Shaping a nanobody against Dictyostelium mgp4

The starting design is a 122-residue nanobody modelled against GTPase activating protein homolog 4 (mgp4) from Dictyostelium discoideum.

Target: IPIEEIMFKQKSKFPNLDIPYILVLLVNLIKKLDNGMGMKTEGIFRIPGHTSEVNALKKLINEQGEYQFPPDLYSIHPIASLLKLWLREMPQPLIPNYVYDKSLECQSIEEFIVFFKFLPASNQKIITYLAGFLNELVQPDNVVTSKMNLDNVAMVFAPSFLRCDSQDMILANVDREKTLVKLIIEGYLKLS

Starting nanobody: EVQLVESGGGLVQPGGSLRLSCAASGFTFSDYAMGWFRQAPGQEREFVAFITWSGGSTDYSDSAKGRFTISRDNAKNTVYLQMNSLKPEDTGVYFCAASRDYWTEGDFYDYWGQGTQVTVSS

Computed backbone of the complex, before any changes:
Amino acid sequence: IPIEEIMFKQKSKFPNLDIPYILVLLVNLIKKLDNGMGMKTEGIFRIPGHTSEVNALKKLINEQGEYQFPPDLYSIHPIASLLKLWLREMPQPLIPNYVYDKSLECQSIEEFIVFFKFLPASNQKIITYLAGFLNELVQPDNVVTSKMNLDNVAMVFAPSFLRCDSQDMILANVDREKTLVKLIIEGYLKLS
Amino acid sequence: EVQLVESGGGLVQPGGSLRLSCAASGFTFSDYAMGWFRQAPGQEREFVAFITWSGGSTDYSDSAKGRFTISRDNAKNTVYLQMNSLKPEDTGVYFCAASRDYWTEGDFYDYWGQGTQVTVSS
Repeated sequence: IPIEEIMFKQKSKFPNLDIPYILVLLVNLIKKLDNGMGMKTEGIFRIPGHTSEVNALKKLINEQGEYQFPPDLYSIHPIASLLKLWLREMPQPLIPNYVYDKSLECQSIEEFIVFFKFLPASNQKIITYLAGFLNELVQPDNVVTSKMNLDNVAMVFAPSFLRCDSQDMILANVDREKTLVKLIIEGYLKLS
Repeated sequence: EVQLVESGGGLVQPGGSLRLSCAASGFTFSDYAMGWFRQAPGQEREFVAFITWSGGSTDYSDSAKGRFTISRDNAKNTVYLQMNSLKPEDTGVYFCAASRDYWTEGDFYDYWGQGTQVTVSS
């Protein structure tokens, strides 16, 4: 469902939250699990969670409208997989298609900011929130254990940020999409 | 030009085995996760298995788990599906697909083969 509809439905329960609650829930679970060491999990966002566990989490969220996490699903990989899946399933990507080509031309975060400031407010806030989380994730003290550096994280998150609508351009744009996501993660403080 | 070409389908009796292959060209195979999907006549395409780009992780649909094994050979640009203990309900066209990440949703895969027919019948 569209971001605007999500924000409307959640307002009664979370009136002060300006991004979808599921993002905050999943990010906080990653940070808290394994005695606060979830971001150090080897292969986080790269190793898939078991499909059955990811589906169970997705079903719970879709059917109950409340974000409850069963105790027997306390594993990082299903949570990380669901975060990527949730972003991928949105009707529009975080970086809307109407700026896709222009965004890939960016050589710096400053060039990205030029049009970023005119995106819908929800997109701006979600991108900033995720970029901050991913920046923390790729800090050296996490990477030494997780083995997921900035390049790895940008590669696996590119499909969650951007969608190429042209079949002929998918291969040509792979490295450009990764480069843009790296710029966003490294420069996230300048987005706000 | 990206191409995915499946082979190894055919007619087999219940309880039999088949090994499907999918030869890839036109892209950097080792950068892509690969999946197998199947479609019976009049039904929607359904997920069978995926494998991560290095081959380090795999997962399966409930109907495939325990009977099918997905594997890949990045030196040969080929992904395989070993199908054992085949049942009539496994009948359908089997497609390989490629994406930059692993998914069970076929709509998220970028490239598709033409498919190979598998028929399980006595």

All structures and outcomes here are computed, not measured. Numbering runs sequentially along each chain, without an antibody scheme.

The nanobody's CDR2 loop lies against the target loop carrying Arg46 and Pro48. CDR3 spreads across several target helices, including the stretch from Ser81 to Glu89, while CDR1 rests on target Leu171. Replacements are always in the nanobody, and each mutant is built on and compared with the baseline, the best design so far.

Problem: Tyr102 touches target Pro48 and hydrogen-bonds to Ser81 and Lys84, while Phe108 lies against target Arg88 and Glu89. What does Tyr102Leu/Phe108Trp do?

Solution: Predicted affinity is far lower, and the baseline stays. No reliable binding pose emerges. Leucine cannot make tyrosine's hydrogen bonds and tryptophan may crowd the helix, so either could be responsible.

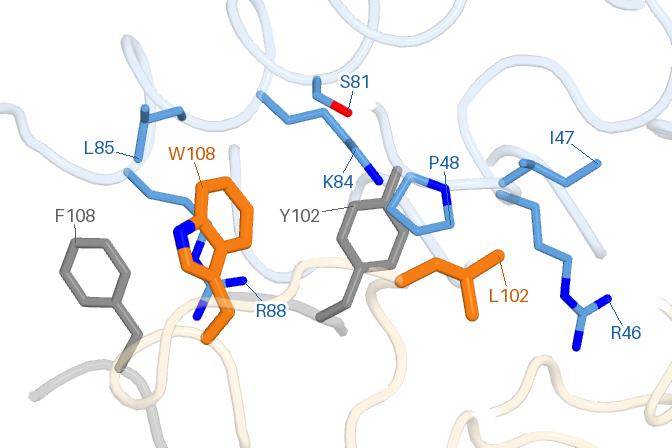
Tyr102Leu/Phe108Trp, with old side chains gray, new ones orange and target residues, including Pro48, Ser81, Lys84 and Arg88, blue. These views use one predicted model apiece and draw its polar contacts as dashes; the text counts only contacts that most of the models share.

Problem: Phe50, like Tyr102, rests on target Pro48. How does Phe50Val/Tyr102Ile fare?

Solution: The mutant is dropped, with much lower predicted affinity and no dependable pose. Both mutants so far remove Tyr102, suggesting that its ring and hydroxyl matter, though neither isolates it.

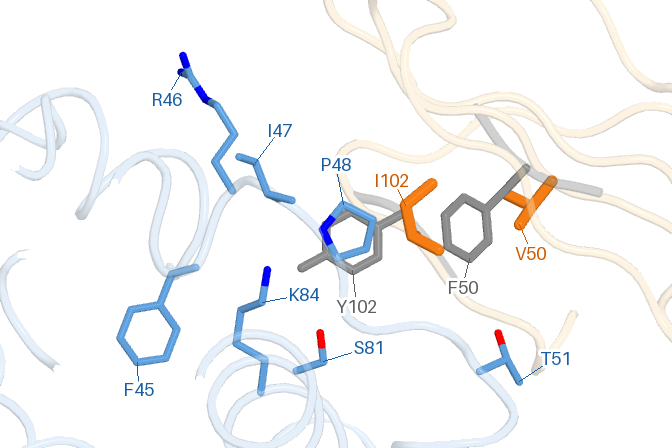
Phe50Val/Tyr102Ile near target Pro48, Thr51, Ser81 and Lys84.

Problem: Neither Ser54 nor Gly55 in CDR2 touches the target consistently. What follows from Ser54Asp/Gly55Ser?

Solution: Predicted affinity is about the same, so the baseline holds. Asp54 forms a salt bridge with target Arg46, while Ser55 stays free. The cost of shedding water may cancel the bridge's benefit.

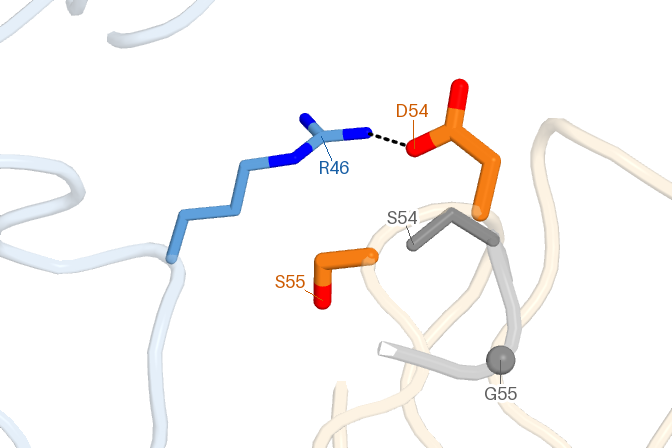
Ser54Asp/Gly55Ser beside target Arg46.

Problem: In CDR3, Trp103 covers target Lys84, Leu85 and Arg88, and Phe108 meets target Arg88 and Glu89. What about Trp103Tyr/Phe108Tyr?

Solution: Slightly higher predicted affinity makes this the baseline. Tyr103 touches only Arg88, while Tyr108 keeps both partners and adds a hydrogen bond to Glu89. Polar-tipped rings may suit this charged helix, but their contributions cannot be separated.

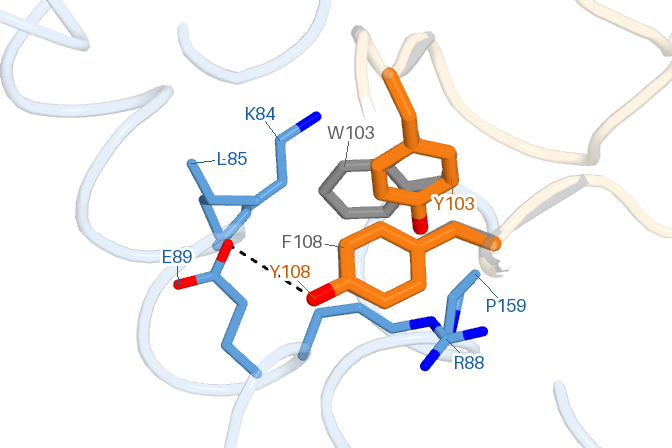
Trp103Tyr/Phe108Tyr with target Lys84, Leu85, Arg88 and Glu89.

Problem: Ser54 and Gly55 lack steady partners, Ser57 touches target Pro48, and Tyr108 hydrogen-bonds to target Glu89. How does Ser54Asp/Gly55Arg/Ser57Glu/Tyr108Phe compare?

Solution: Predicted affinity is higher, and all four replacements carry forward. Glu57 forms a salt bridge with target Arg46 and lies against Ile47 and Pro48. Arg55 touches Arg46 despite their like charges, Asp54 has no lasting contact, and Phe108 keeps its packing without the hydrogen bond. Glu57 plausibly helps by complementing the loop's charge, but is not tested alone.

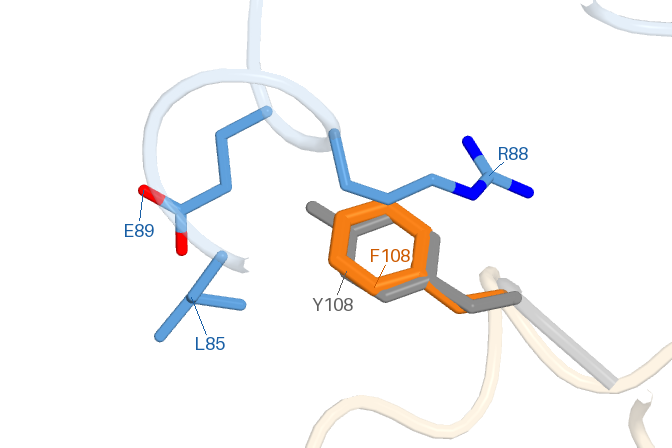
Tyr108Phe beside target Leu85, Arg88 and Glu89.

Problem: Tyr32 in CDR1 rests on target Leu171, and Arg55 on target Arg46. What does Tyr32Phe/Arg55Ser change?

Solution: Predicted affinity hardly moves, and neither replacement stays. Phe32 still meets Leu171, suggesting the hydroxyl is dispensable. Ser55 hydrogen-bonds to Arg46, while Tyr102 loses a contact with target Ile47 that it makes in the baseline.

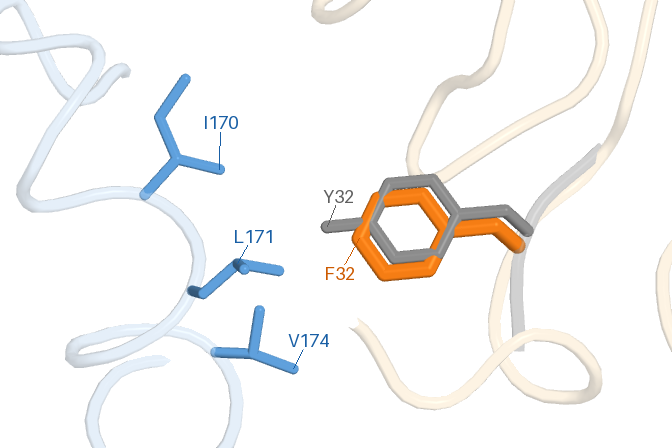
Tyr32Phe with target Ile170, Leu171 and Val174.

Problem: Ser30 has no regular partner, Phe50 touches target Pro48, and Arg55 adjoins target Arg46. Where does Ser30Asp/Phe50Tyr/Arg55Ser land?

Solution: The baseline remains, as predicted affinity is essentially unchanged. Asp30 is free, Tyr50 keeps Pro48, and Ser55 only grazes Arg46. Arg100 gains target Pro159, and Tyr102 trades packing on target Ile47 for Lys84. These small shifts may balance out.

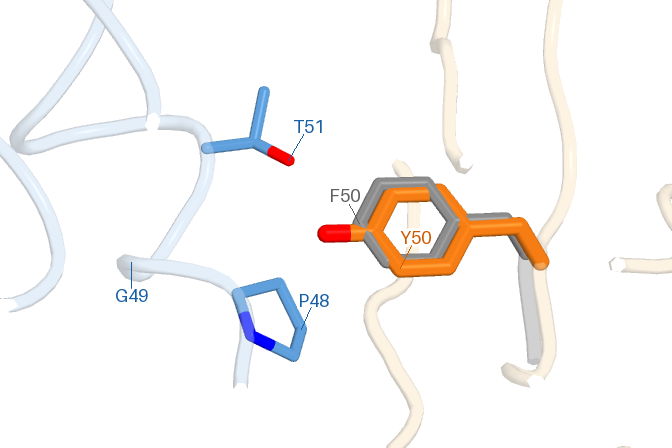
Phe50Tyr near target Pro48, Gly49 and Thr51.

Problem: Arg55 leans on target Arg46, while Glu105 in CDR3 has no stable contact. What comes of Arg55Ser/Glu105Pro?

Solution: Predicted affinity is probably lower, and the mutant is set aside. Neither new residue holds a contact, and the nanobody shifts position. Since Ser55 is tolerated in other mutants, proline's restriction of the backbone is the likelier cause.

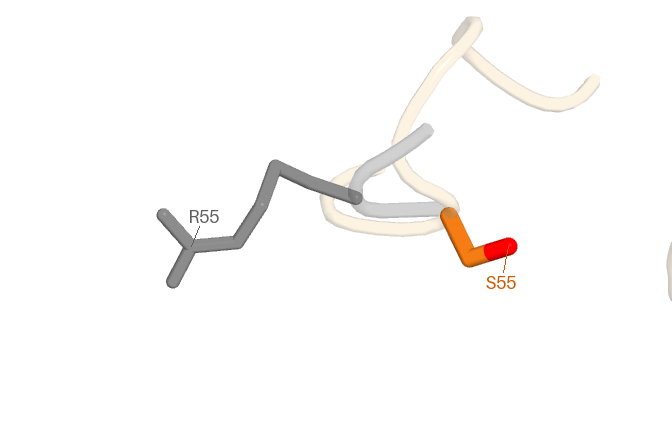
Arg55Ser, with the old nanobody overlaid on the new pose and no target residue near enough to draw.

Problem: Arg55 still sits against target Arg46. What does Arg55Tyr do alone?

Solution: It gives slightly lower predicted affinity and is not kept. Tyr55 also touches Arg46, without the charge repulsion, so the contacts do not explain the result.

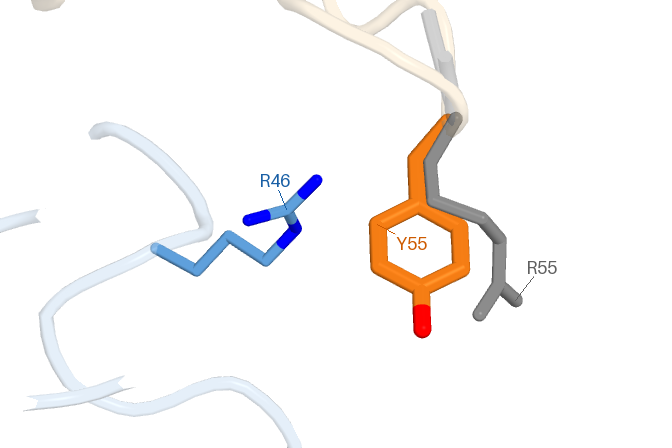
Arg55Tyr beside target Arg46.

Problem: Tyr32 meets target Leu171, Arg55 meets target Arg46, and Gly106 lacks a steady partner. How does Tyr32Trp/Arg55Ser/Gly106Asp fare?

Solution: This mutant has higher predicted affinity and becomes the baseline. Trp32 rests on Leu171, while Ser55 and Asp106 make no lasting contact. The larger ring may cover the hydrophobic patch better, or Asp106 may influence CDR3's shape; neither is isolated.

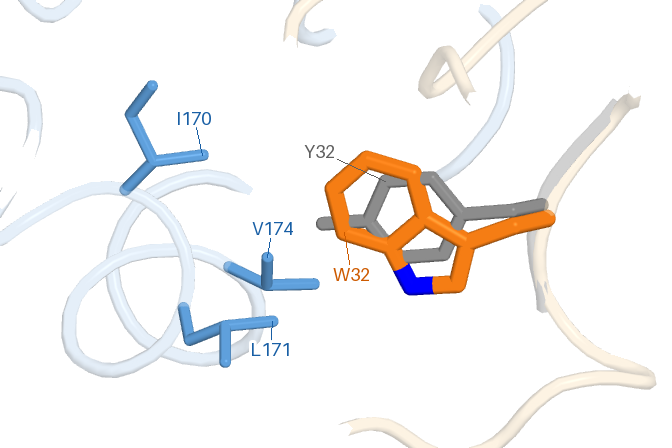
Tyr32Trp with target Ile170, Leu171 and Val174.

Problem: Phe27 touches target Leu171, and Tyr103 target Arg88. Asp110 lies on target Ile170 and hydrogen-bonds through its backbone to Gln167. What about Phe27Ile/Tyr103Gln/Asp110Glu?

Solution: Predicted affinity is far lower, leaving the baseline in place. Ile27 and Glu110 keep the old contacts, and Gln103 hydrogen-bonds to Arg88 instead of packing against it. Trp32 slips from target Leu171 to Val174, and Phe108 loses target Glu89. Removing two rings may loosen the fit, even though Arg100 gains target Pro159 and Asp101 forms a salt bridge with target Arg88.

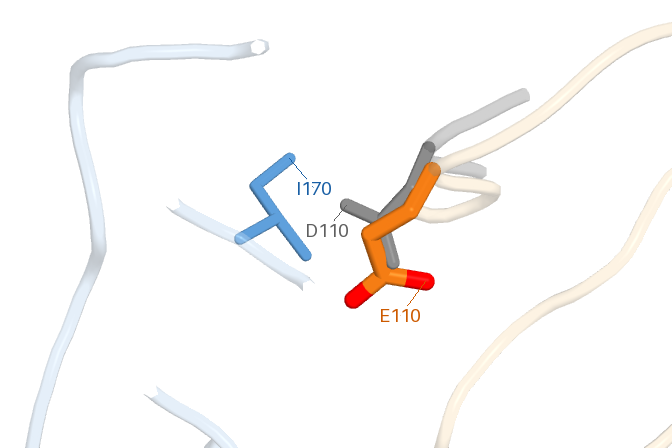
Asp110Glu beside target Ile170.

Problem: Trp32 rests on target Leu171 and Phe50 on target Pro48, while Asp106 is free. What follows from Trp32Tyr/Phe50Trp/Asp106Gly?

Solution: Much lower predicted affinity rules it out. Tyr32 only brushes its patch, and Gly106 has no partner. Trp50 keeps Pro48 and hydrogen-bonds to target Thr51, but Tyr102 loses target Ile47. Undoing two retained replacements may hurt, as may the bulk of Trp50.

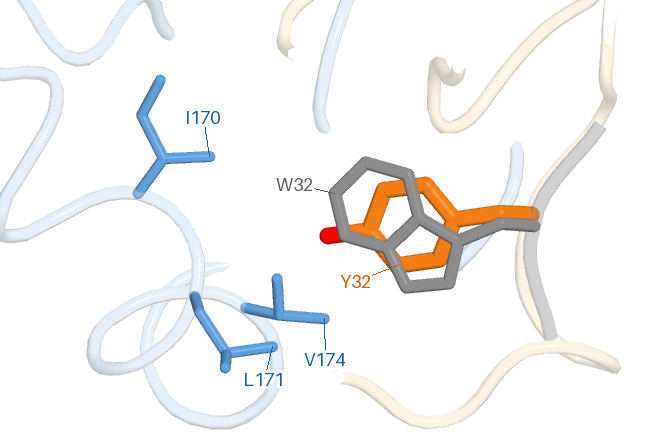
Trp32Tyr with target Ile170, Leu171 and Val174.

Problem: Ser30 and Ser99 have no consistent contacts, and Phe50 meets target Pro48. How does Ser30Asp/Phe50Tyr/Ser99Ala compare?

Solution: Predicted affinity is about level, so nothing carries forward. Asp30 and Ala99 remain free, Tyr50 keeps Pro48, and Tyr102 loses target Ile47. Either six-membered ring seems adequate against the proline.

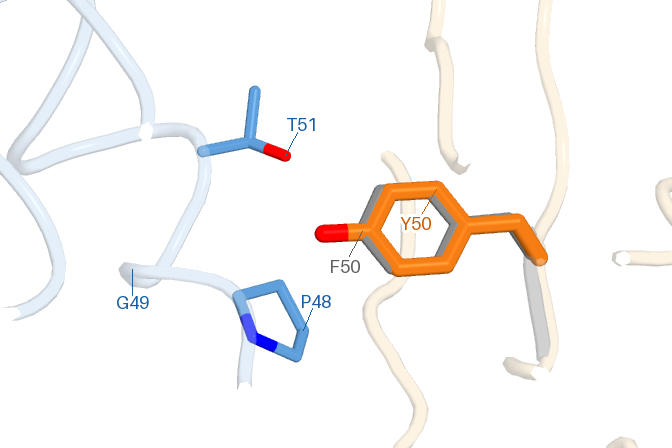
Phe50Tyr beside target Pro48, Gly49 and Thr51.

Problem: Phe50 touches target Pro48, Thr104 touches target Thr51, and Asp106 has no steady partner. What does Phe50Tyr/Thr104Glu/Asp106Gly do?

Solution: The baseline stays because predicted affinity is lower. Glu104 leaves Thr51 to hydrogen-bond with target Asn55, Tyr50 and Asp59 gain packing against Thr51, and Gly106 is free. Tyr50 is tolerated elsewhere, which points toward the loss of Thr104, Asp106 or both.

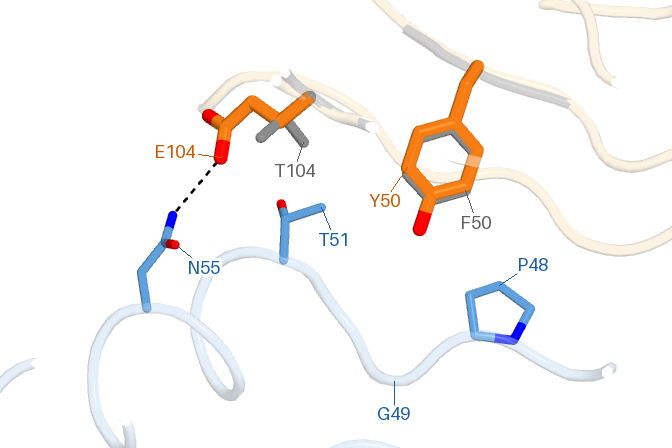
Phe50Tyr/Thr104Glu with target Pro48, Gly49, Thr51 and Asn55.

Problem: In this baseline, Glu105 lies near target Glu89. What comes of Glu105Gln?

Solution: Predicted affinity is slightly higher, and the replacement is kept. Gln105 hydrogen-bonds to Glu89. A neutral amide of similar size likely turns repulsion between two acids into a modest attraction.

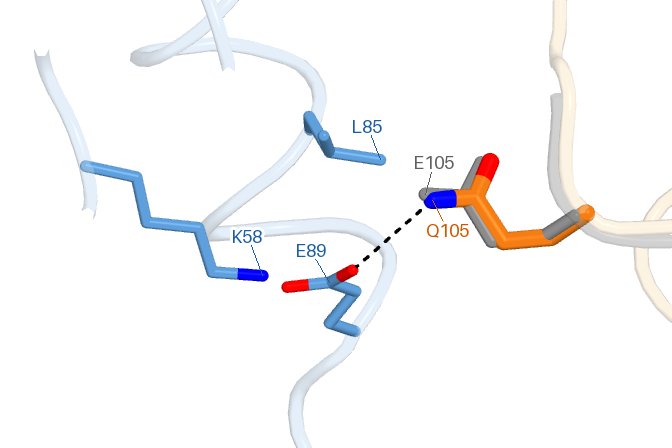
Glu105Gln near target Lys58, Leu85 and Glu89.

That mutant is the best design overall, with far higher predicted affinity than the start. It carries Tyr32Trp/Ser54Asp/Gly55Ser/Ser57Glu/Trp103Tyr/Glu105Gln/Gly106Asp, and its interface is modelled with confidence.

Final nanobody: EVQLVESGGGLVQPGGSLRLSCAASGFTFSDWAMGWFRQAPGQEREFVAFITWDSGETDYSDSAKGRFTISRDNAKNTVYLQMNSLKPEDTGVYFCAASRDYYTQDDFYDYWGQGTQVTVSS

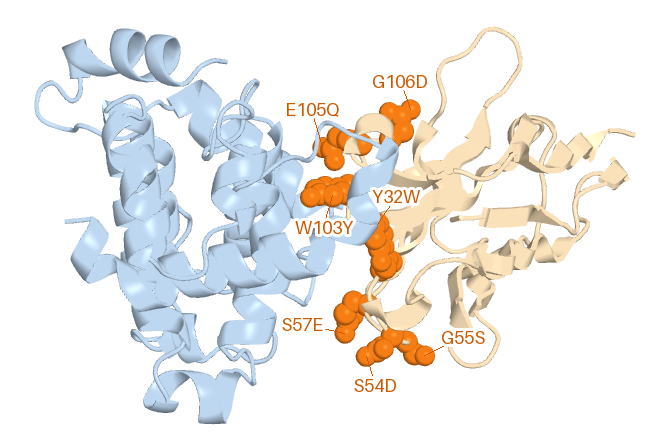
The final complex, with the target pale blue, the nanobody pale orange and side chains that differ from the start as orange spheres.

The predictions favor aromatic rings on three parts of this target. At target Pro48, they favor Phe or Tyr at nanobody position 50, together with Tyr102, which also hydrogen-bonds to target Ser81. At target Arg88, they favor Tyr103 and Phe108. At target Leu171, they favor Phe27 and Trp32.

Polar residues complete the modelled interface: nanobody Asp59 and Thr104 meet target Thr51, while Arg100 and Asp101 form salt bridges with target Glu177 and Lys84, respectively. Neutral Gln105 is preferred to an acid opposite target Glu89. Nanobody Glu57 and Asp106 accompany gains, although Glu57 ends up without its salt bridge and Asp106 has no steady contact.

The predictions argue against trading the interface rings for nonaromatic side chains and, more tentatively, against tryptophan at nanobody position 50 or 108, glutamate at 104 and proline at 105. Most of these lessons come from combined replacements, so the pattern is firmer than the case for any single residue.